# Fitting a nanobody to Immunity protein 22

A phenylalanine sits on a strand of Immunity protein 22, from Enterobacteriaceae, with two prolines just along the chain. This protein was the target for a series of nanobody variants, each compared with the best design so far, the baseline. All structures and binding outcomes here came from computation, and none was measured.

Target sequence: MSRDFSVYLHAAKMPAPPAWRAEIKQQGFACDLDDDFDPLTFSGFLPCPVEEKISGFEYYARELDDDDFAELDGVQPFNYSITFCAGSRPAETMAALAAASCLAKLSGGVLYDFYSGEMILAEHAVEWAKSQTA

Starting nanobody: EVQLVESGGGLVQPGGSLTLSCAASGFTSRSFLAAWYRQAPGKKRELVAGIWFGGRAFYMDSVKGRFTISRDNAKNSVYLQMNSLRAEDTAVYYCARLTPSIRSGEDADHWGQGTLVTVSS

Computed backbone of the complex, before any changes:
């Protein structure tokens, strides 16, 4: 069963991949993010080795439009979303949770879990993600 | 069409060294992760080492310190230097590439034919 997440952020707050990778490691996740891609334009499968396997998730970056902005209520006017689509393997879900939660934390954005419909604020994202992988 | 061709396998004594090469054609992706896998008789294919496009490498514990993966992006080639070889390193070695088009759940989306390494006295 796949798990999908989105992170809504302002494009100007997008961390560079090396900083994003460093945060994942600092938080103790066993996911090794690519540090040489353009996070605002990349699309497709993003490998993320986890322990003894190459894992990863589908990665989609998109500018938000008026319909997206209205749904976000305009209180936090984000202009960009990154969607992480994890496949059926547990390591893929863990990799997506690690990457998405750390992106939300670093950007000051919000994490959306398509499975539960829950919006998770930047300050809670990493703790929440760890509760999903326990 | 993407093609991966391994070379450099052979028979070597314990403690010996070999260099495997993997030449690739038809790739243009910058987010390209390259890897070596191996499959011993009666065992599942297992990851050995990987290298990102920018040259950052990682290794499985069983080979760390003995094997070195490297790449030459101008030649579209990836190498595996194997030192201090042991009998348990006997396997068919496959080079692999992961591109953005890979599907979730697959180990890689492009594979070579394999090259046999035999470590025997």
């Amino acid at each position: 069963m796949s798990r999908d997440f989105s992170v809504y952020l302002h494009a100007a707050k997008m961390p560079a991949p090396p900083a994003w990778r460093a945060e994942i490691k600092q938080q103790g996740f066993a996911c090794d993010l690519d540090d040489d891609f353009d996070p605002l334009t990349f699309s497709g499968f993003l490998p993320c080795p986890v322990e003894e396997k190459i894992s990863g998730f589908e990665y989609y970056a998109r500018e938000l439009d008026d319909d997206d902005f209205a749904e976000l209520d305009g209180v936090q006017p984000f202009n960009y979303s990154i969607t992480f689509c994890a496949g059926s393997r547990p390591a893929e879900t863990m990799a997506a949770l690690a990457a998405a939660s750390c992106l939300a934390k670093l950007s000051g954005g919000v994490l959306y879990d398509f499975y539960s419909g829950e919006m998770i604020l930047a300050e809670h994202a990493v703790e929440w993600a760890k509760s999903q992988t326990a | 069409e993407v093609q991966l061709v391994e070379s450099g396998g052979g028979l070597v004594q314990p403690g010996g060294s070999l260099t495997l090469s993997c030449a690739a054609s038809g790739f243009t992706s910058r987010s390209f992760l390259a890897a070596w896998y191996r499959q011993a008789p009666g065992k599942k294919r297992e990851l050995v080492a990987g290298i990102w496009f920018g040259g950052r490498a990682f290794y499985m514990d069983s080979v760390k310190g003995r094997f070195t993966i490297s790449r030459d992006n101008a030649k579209n080639s990836v190498y595996l230097q194997m030192n201090s070889l042991r009998a348990e390193d006997t396997a068919v070695y496959y080079c692999a590439r992961l591109t953005p088009s890979i599907r979730s759940g697959e180990d890689a989306d492009h594979w070579g034919q394999g090259t046999l390494v035999t470590v025997s006295s």

Numbering runs sequentially along each chain, without an antibody scheme. Substitutions always refer to the binder, whose binding loops are CDR1, CDR2 and CDR3.

## The binding loops

Round 1 combined p.Gly54Arg and p.Arg56His in CDR2 with p.Ser104Lys in CDR3. The starting design had no reliable pose, so the old contacts were unknown. Carrying these substitutions, the binder was predicted to bind worse than the start. It could not be placed either, leaving the result unexplained.

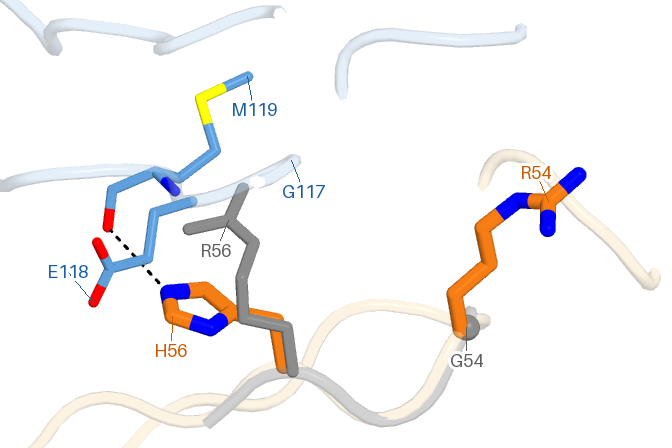
Substitutions p.Arg56His and p.Gly54Arg near target Gly117, Glu118 and Met119, with the old binder overlaid on the new pose (old side chains gray, new orange, target blue). Only one of the repeated predictions is pictured each time, with dashes for its possible hydrogen bonds; a bond that most other predictions lack is treated as absent in the text.

Round 2 tried p.Leu33Met in CDR1 and p.Ile102Asp in CDR3, again without known contacts. With this pair, the modelled complex appeared far more stable, and the variant became the baseline. Met33 nestled against target Pro47, Pro49 and Ile54, while Asp102 grazed target Phe45. Flexible methionine may fit that nonpolar patch better than branched leucine, although neither substitution was tested alone.

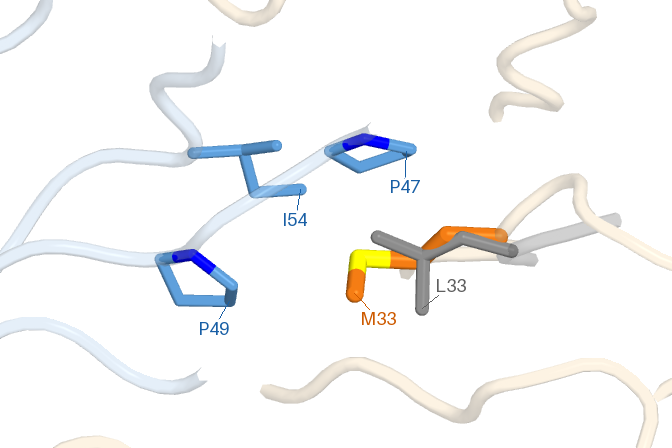
Substitution p.Leu33Met beside target Pro47, Pro49 and Ile54.

Round 3 paired p.Ser31Arg in CDR1 with p.Arg56Tyr. Ser31 had no lasting contact. Arg56 formed salt bridges with target Asp32 and Asp35, hydrogen-bonded to the target's Leu33 backbone, and lay against target Arg21 despite their like charges. Relative to the baseline, predicted binding was far worse. No dependable pose emerged, plausibly because tyrosine offers that acidic loop no positive charge.

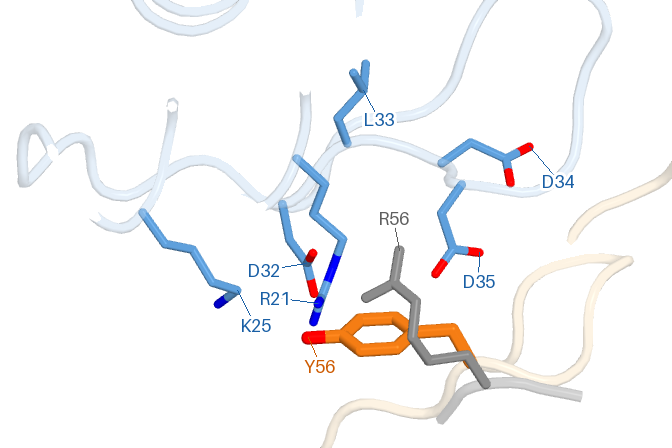
Substitution p.Arg56Tyr, overlaid on the earlier pose, near target Arg21, Asp32 and Asp35.

## CDR1, CDR3 and the target's phenylalanines

Round 4 made p.Phe32Thr in CDR1 and p.Ser104Phe. Phe32 had no steady partner, and Ser104 only brushed target Phe45. The binder with both was predicted to outbind the baseline and replaced it. Thr32 rested on target Phe42 and Pro47, while Phe104 made no lasting contact. Binder Arg103 reached target Phe45, and binder Phe58 left target Ile54. The smaller threonine may have fitted where a ring could not, though the credit cannot be divided.

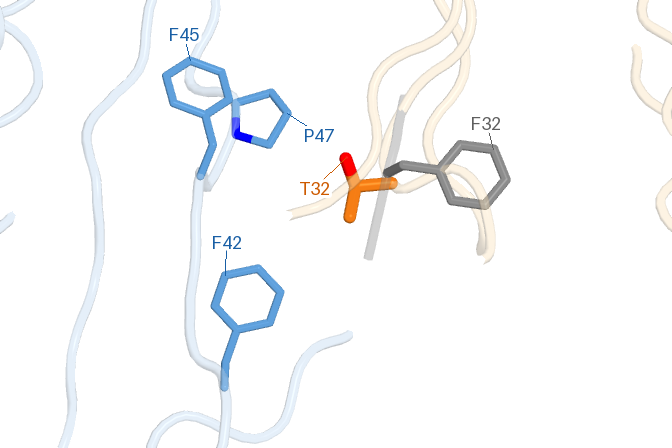
Substitution p.Phe32Thr beside target Phe42, Phe45 and Pro47.

Round 5 introduced p.Thr99Ser and p.Asp107Asn in CDR3. Thr99 skimmed target Phe45, and Asp107 formed a salt bridge with target Arg89, close to the target's like-charged Glu92. Carrying these, the binder was expected to bind worse than the baseline. Ser99 kept its light touch, but Asn107 had no steady partner. Losing the bridge probably outweighed the packing gained by binder Phe58 on target Ile54 and binder Glu106 on target Arg89.

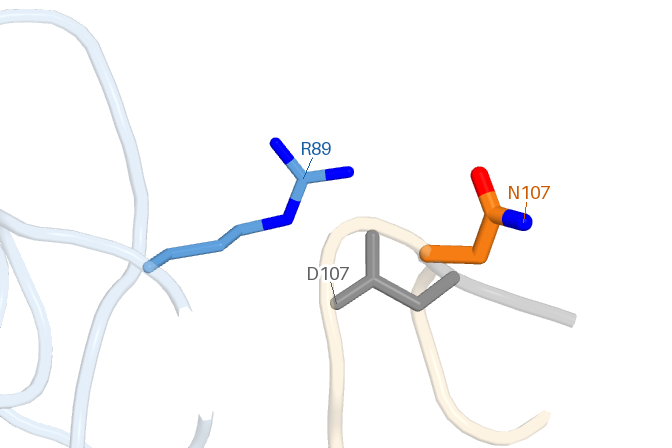
Substitution p.Asp107Asn beside target Arg89.

## CDR2 and the acidic loop

Round 6 combined p.Arg56Ala, p.Phe58Trp and p.Asp107Tyr. Arg56 had held the target's acidic loop, Phe58 had leaned on target Pro49, and Asp107 had paired with target Arg89. The computed complex appeared far less stable than the baseline. It had no reliable pose, perhaps because salt bridges vanished from both loops, though the bulkier tryptophan could also have contributed.

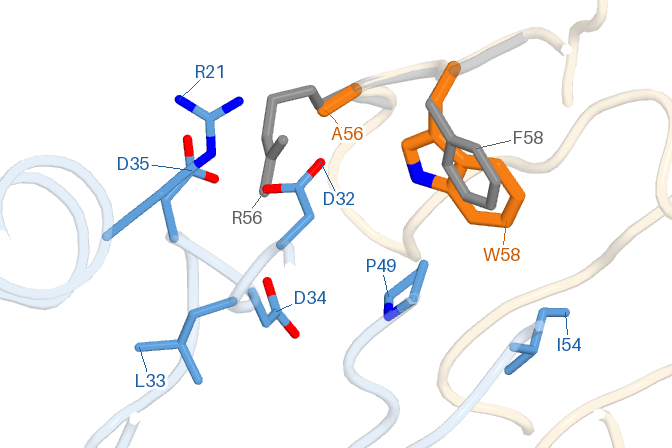
Substitutions p.Arg56Ala and p.Phe58Trp, overlaid on the earlier pose, near target Asp32, Asp35 and Pro49.

Round 7 brought p.Thr32Val, p.Arg56Asn and, in CDR3, p.Pro100Phe. Thr32 had touched target Phe42 and Pro47, and Arg56 the acidic loop. Pro100 had packed against target Phe42 and shared a backbone hydrogen bond with target Phe45. Relative to the baseline, the trio was predicted to bind worse.

The pose shifted. Val32 kept only target Pro47, Asn56 hydrogen-bonded to target Asp34 and Asp35, and Phe100 merely grazed target Phe45. Binder Trp52 and Phe58 gained contacts, while binder Met33, Leu98 and Arg103 lost some. The new hydrogen bonds probably could not repay the lost salt bridges and proline contacts.

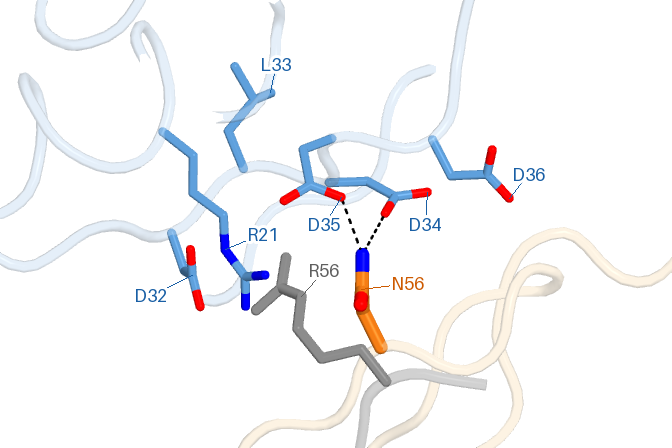
Substitution p.Arg56Asn beside target Asp32, Asp34 and Asp35.

Round 8 joined p.Phe58Gln to p.Pro100Phe, replacing residues that rested on target Pro49 and Phe42, respectively. The binder with this pair was predicted to underperform the baseline badly. It found no settled position even with its Arg56 intact, suggesting that nonpolar fit mattered alongside charge.

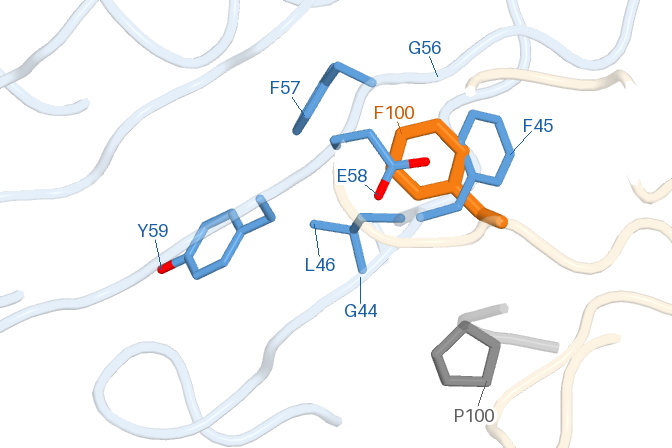
Substitution p.Pro100Phe, overlaid on the earlier pose, near target Gly44, Phe45 and Glu58.

Round 9 tested p.Trp52Pro and p.Arg56Thr in CDR2. Trp52 had lain across target Asp32, Asp34 and Pro49, while Arg56 bridged target Asp32 and Asp35. Carrying both substitutions, the binder was modelled to bind far worse. No trustworthy pose remained, likely because two small, neutral residues could replace neither the broad ring nor the charge.

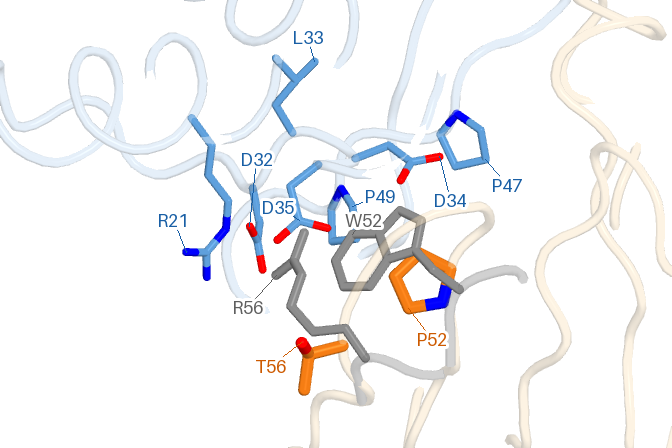
Substitutions p.Arg56Thr and p.Trp52Pro, overlaid on the earlier pose, near target Asp32, Asp35 and Pro49.

Round 10 made p.Met33Gln and p.Trp52His, whose old side chains both touched target Pro49 among other partners. With these, the predicted complex appeared far less stable than the baseline. The binder could not be placed with confidence, and the more polar replacements may have suited the target's prolines poorly.

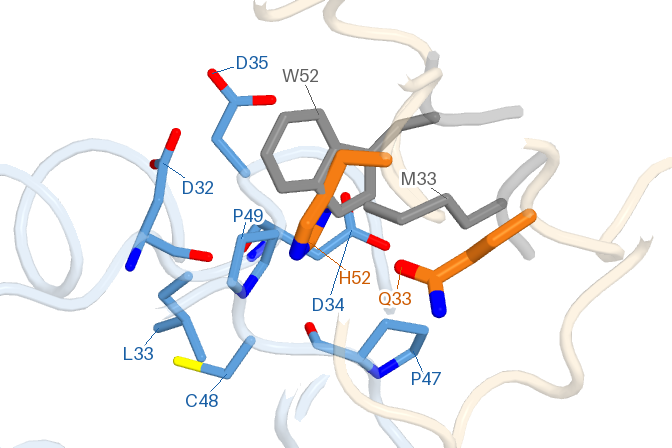
Substitutions p.Trp52His and p.Met33Gln, overlaid on the earlier pose, near target Asp34, Pro47 and Pro49.

## CDR3 and its charged neighbors

Round 11 combined p.Ser31Pro, p.Phe53His in CDR2, and p.Phe104Ser, all at positions without steady target contacts. Relative to the baseline, the variant was predicted to bind better, and all three were carried forward. Pro31 and His53 stayed unengaged, but the restored Ser104 hydrogen-bonded to target Arg89. Binder Glu106 gained packing on that arginine and a salt bridge with target Lys53, while binder Leu98 and Arg103 left target Phe45. This polar network may explain the gain, though no substitution was isolated.

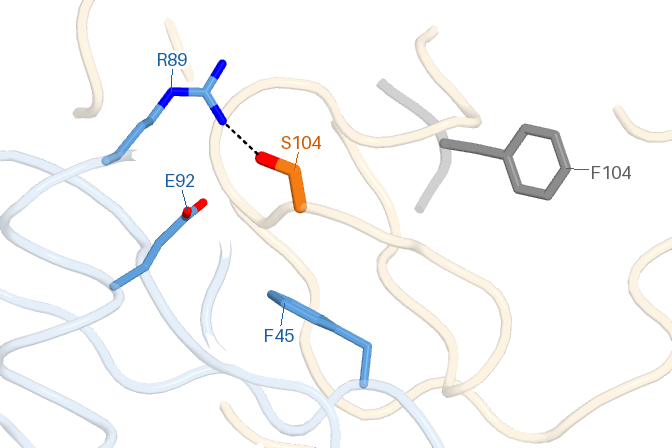
Substitution p.Phe104Ser near target Phe45, Arg89 and Glu92, with the old binder overlaid on the new pose.

Round 12 tried p.Thr32Ala, p.Arg103Glu and p.Ser104Ile. Thr32 had touched target Phe42 and Pro47, Arg103 had a salt bridge with target Glu58, and Ser104 had bonded to target Arg89. In the prediction, this binder fell far short of the baseline. Ala32 retained only target Pro47, Glu103 had no stable partner, and Ile104 brushed target Phe45 and Glu58. Binder Leu98 and Glu106 also lost packing. Repulsion from target Glu58 probably compounded the missing hydrogen bond.

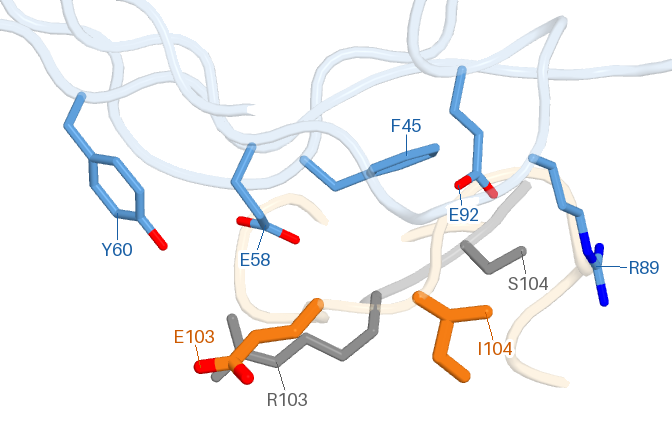
Substitutions p.Ser104Ile and p.Arg103Glu beside target Phe45, Glu58 and Arg89.

Round 13 paired p.Gly54Leu with p.Asp107Asn. Gly54 had skimmed target Asp36, and Asp107 had bridged to target Arg89. Carrying the pair, the binder was expected to bind far worse. Leu54 and binder Arg30 engaged target Asp36, but Asn107 scarcely reached target Arg89, which also lost its hydrogen bond to binder Ser104 and packing with binder Glu106. As in round 5, the negative charge at binder position 107 seemed important.

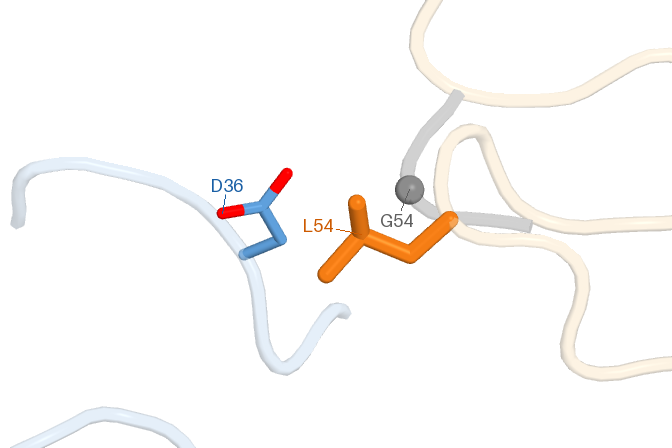
Substitution p.Gly54Leu beside target Asp36.

## Around the target's prolines

Round 14 introduced p.Trp52Arg and p.Arg56Ser, replacing the ring on target Asp32, Asp34 and Pro49 and the arginine holding the acidic loop. The modelled complex appeared far less stable than the baseline. No convincing pose formed, suggesting that a relocated arginine could not stand in for the original pair.

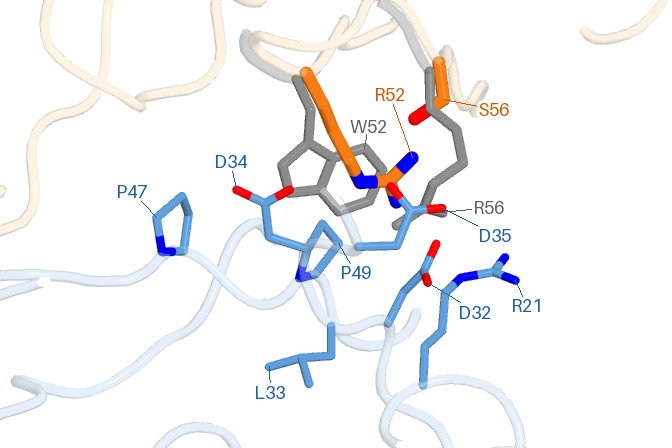
Substitutions p.Trp52Arg and p.Arg56Ser, overlaid on the earlier pose, near target Asp32, Asp35 and Pro49.

Round 15 changed the same ring with p.Trp52Phe and added p.Pro100Gly, where proline had engaged target Phe42 and Phe45. Relative to the baseline, computed binding was worse. In a shifted pose, Phe52 kept tryptophan's partners and added target Pro47, while Gly100 only grazed target Phe45 and Glu58. Packing was rearranged elsewhere, with binder Thr32 leaving target Phe42. Glycine may have loosened CDR3, though the smaller ring could share responsibility.

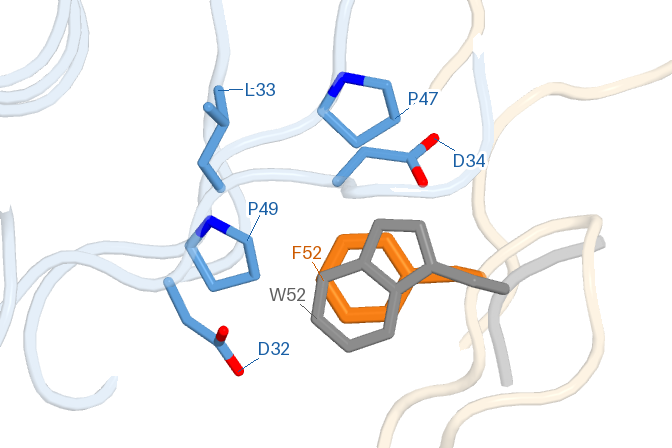
Substitution p.Trp52Phe beside target Asp32, Asp34, Pro47 and Pro49.

Round 16 tested p.Met33Tyr and p.Ser104Gly. Met33 had covered target Pro47, Pro49 and Ile54, and Ser104 had bonded to target Arg89. The binder with both was predicted to underperform the baseline by a wide margin. Its placement was uncertain. Tyrosine may have been too bulky for the patch, and glycine lacks serine's hydroxyl.

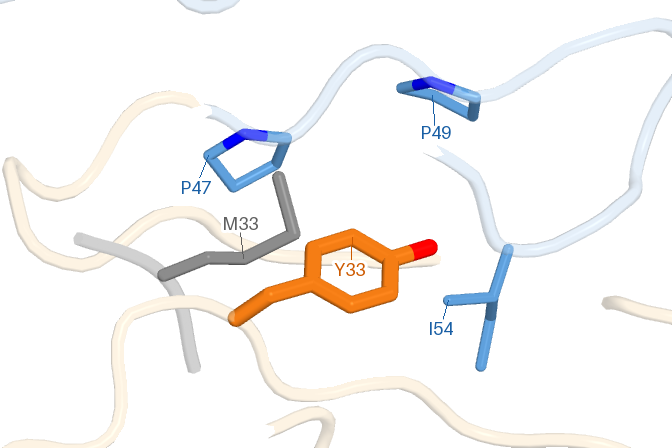
Substitution p.Met33Tyr beside target Pro47, Pro49 and Ile54.

Round 17 made p.Arg56Lys and, in CDR3, p.Leu98Val. Arg56 had held the acidic loop, and Leu98 had rested on target Pro47 and Ile54. Carrying these, the binder was predicted to bind far worse than the baseline. Lys56 still bridged to target Asp35 but lost target Asp32 and Leu33. Val98 traded target Ile54 for target Phe45, and binder Ser104 and Asp107 lost their bonds to target Arg89. Lysine's single amine probably could not reproduce arginine's spread of bonds, although valine may also have hurt.

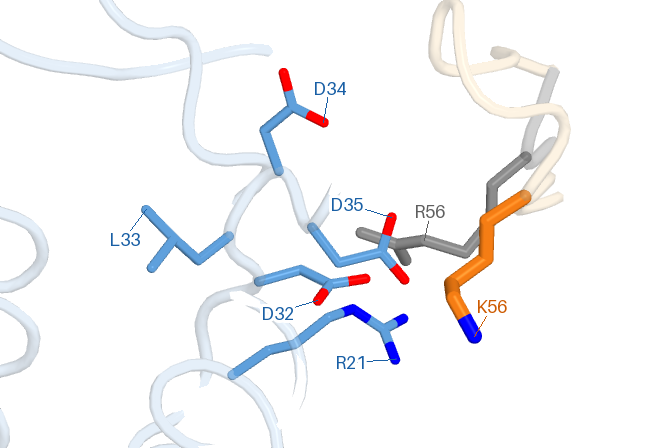
Substitution p.Arg56Lys beside target Arg21, Asp32, Leu33 and Asp35.

## The whole interface

The best design came from round 11 and was predicted to bind far better than the start, with a confidently modelled interface. It carried p.Ser31Pro, p.Phe32Thr, p.Leu33Met, p.Phe53His and p.Ile102Asp.

Final nanobody: EVQLVESGGGLVQPGGSLTLSCAASGFTSRPTMAAWYRQAPGKKRELVAGIWHGGRAFYMDSVKGRFTISRDNAKNSVYLQMNSLRAEDTAVYYCARLTPSDRSGEDADHWGQGTLVTVSS

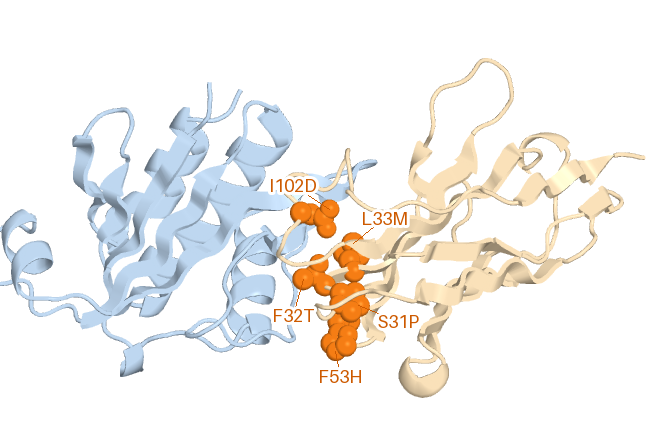
The final complex, with the target pale blue, the binder pale orange and side chains differing from the start as orange spheres.

Because substitutions always came in groups, each position's preference remains an inference. The predictions favored nonpolar cover for target Pro47, Pro49 and Ile54, supplied by the binder's flexible Met33, aromatic Trp52 and Phe58, and aliphatic Leu98, helped by framework Leu47. The binder's compact Thr32 and rigid Pro100 suited target Phe42.

Around that patch, they favored complementary charges: binder Arg56 for target Asp32 and Asp35, binder Arg103 for target Glu58, and binder Glu106 for target Lys53 and Arg89, with binder Asp107 and Ser104 also holding that arginine. They argued against replacing binder Arg56, even with lysine, or binder Pro100, against polar or bulky residues at binder position 33, and against neutralizing or reversing CDR3's paired charges.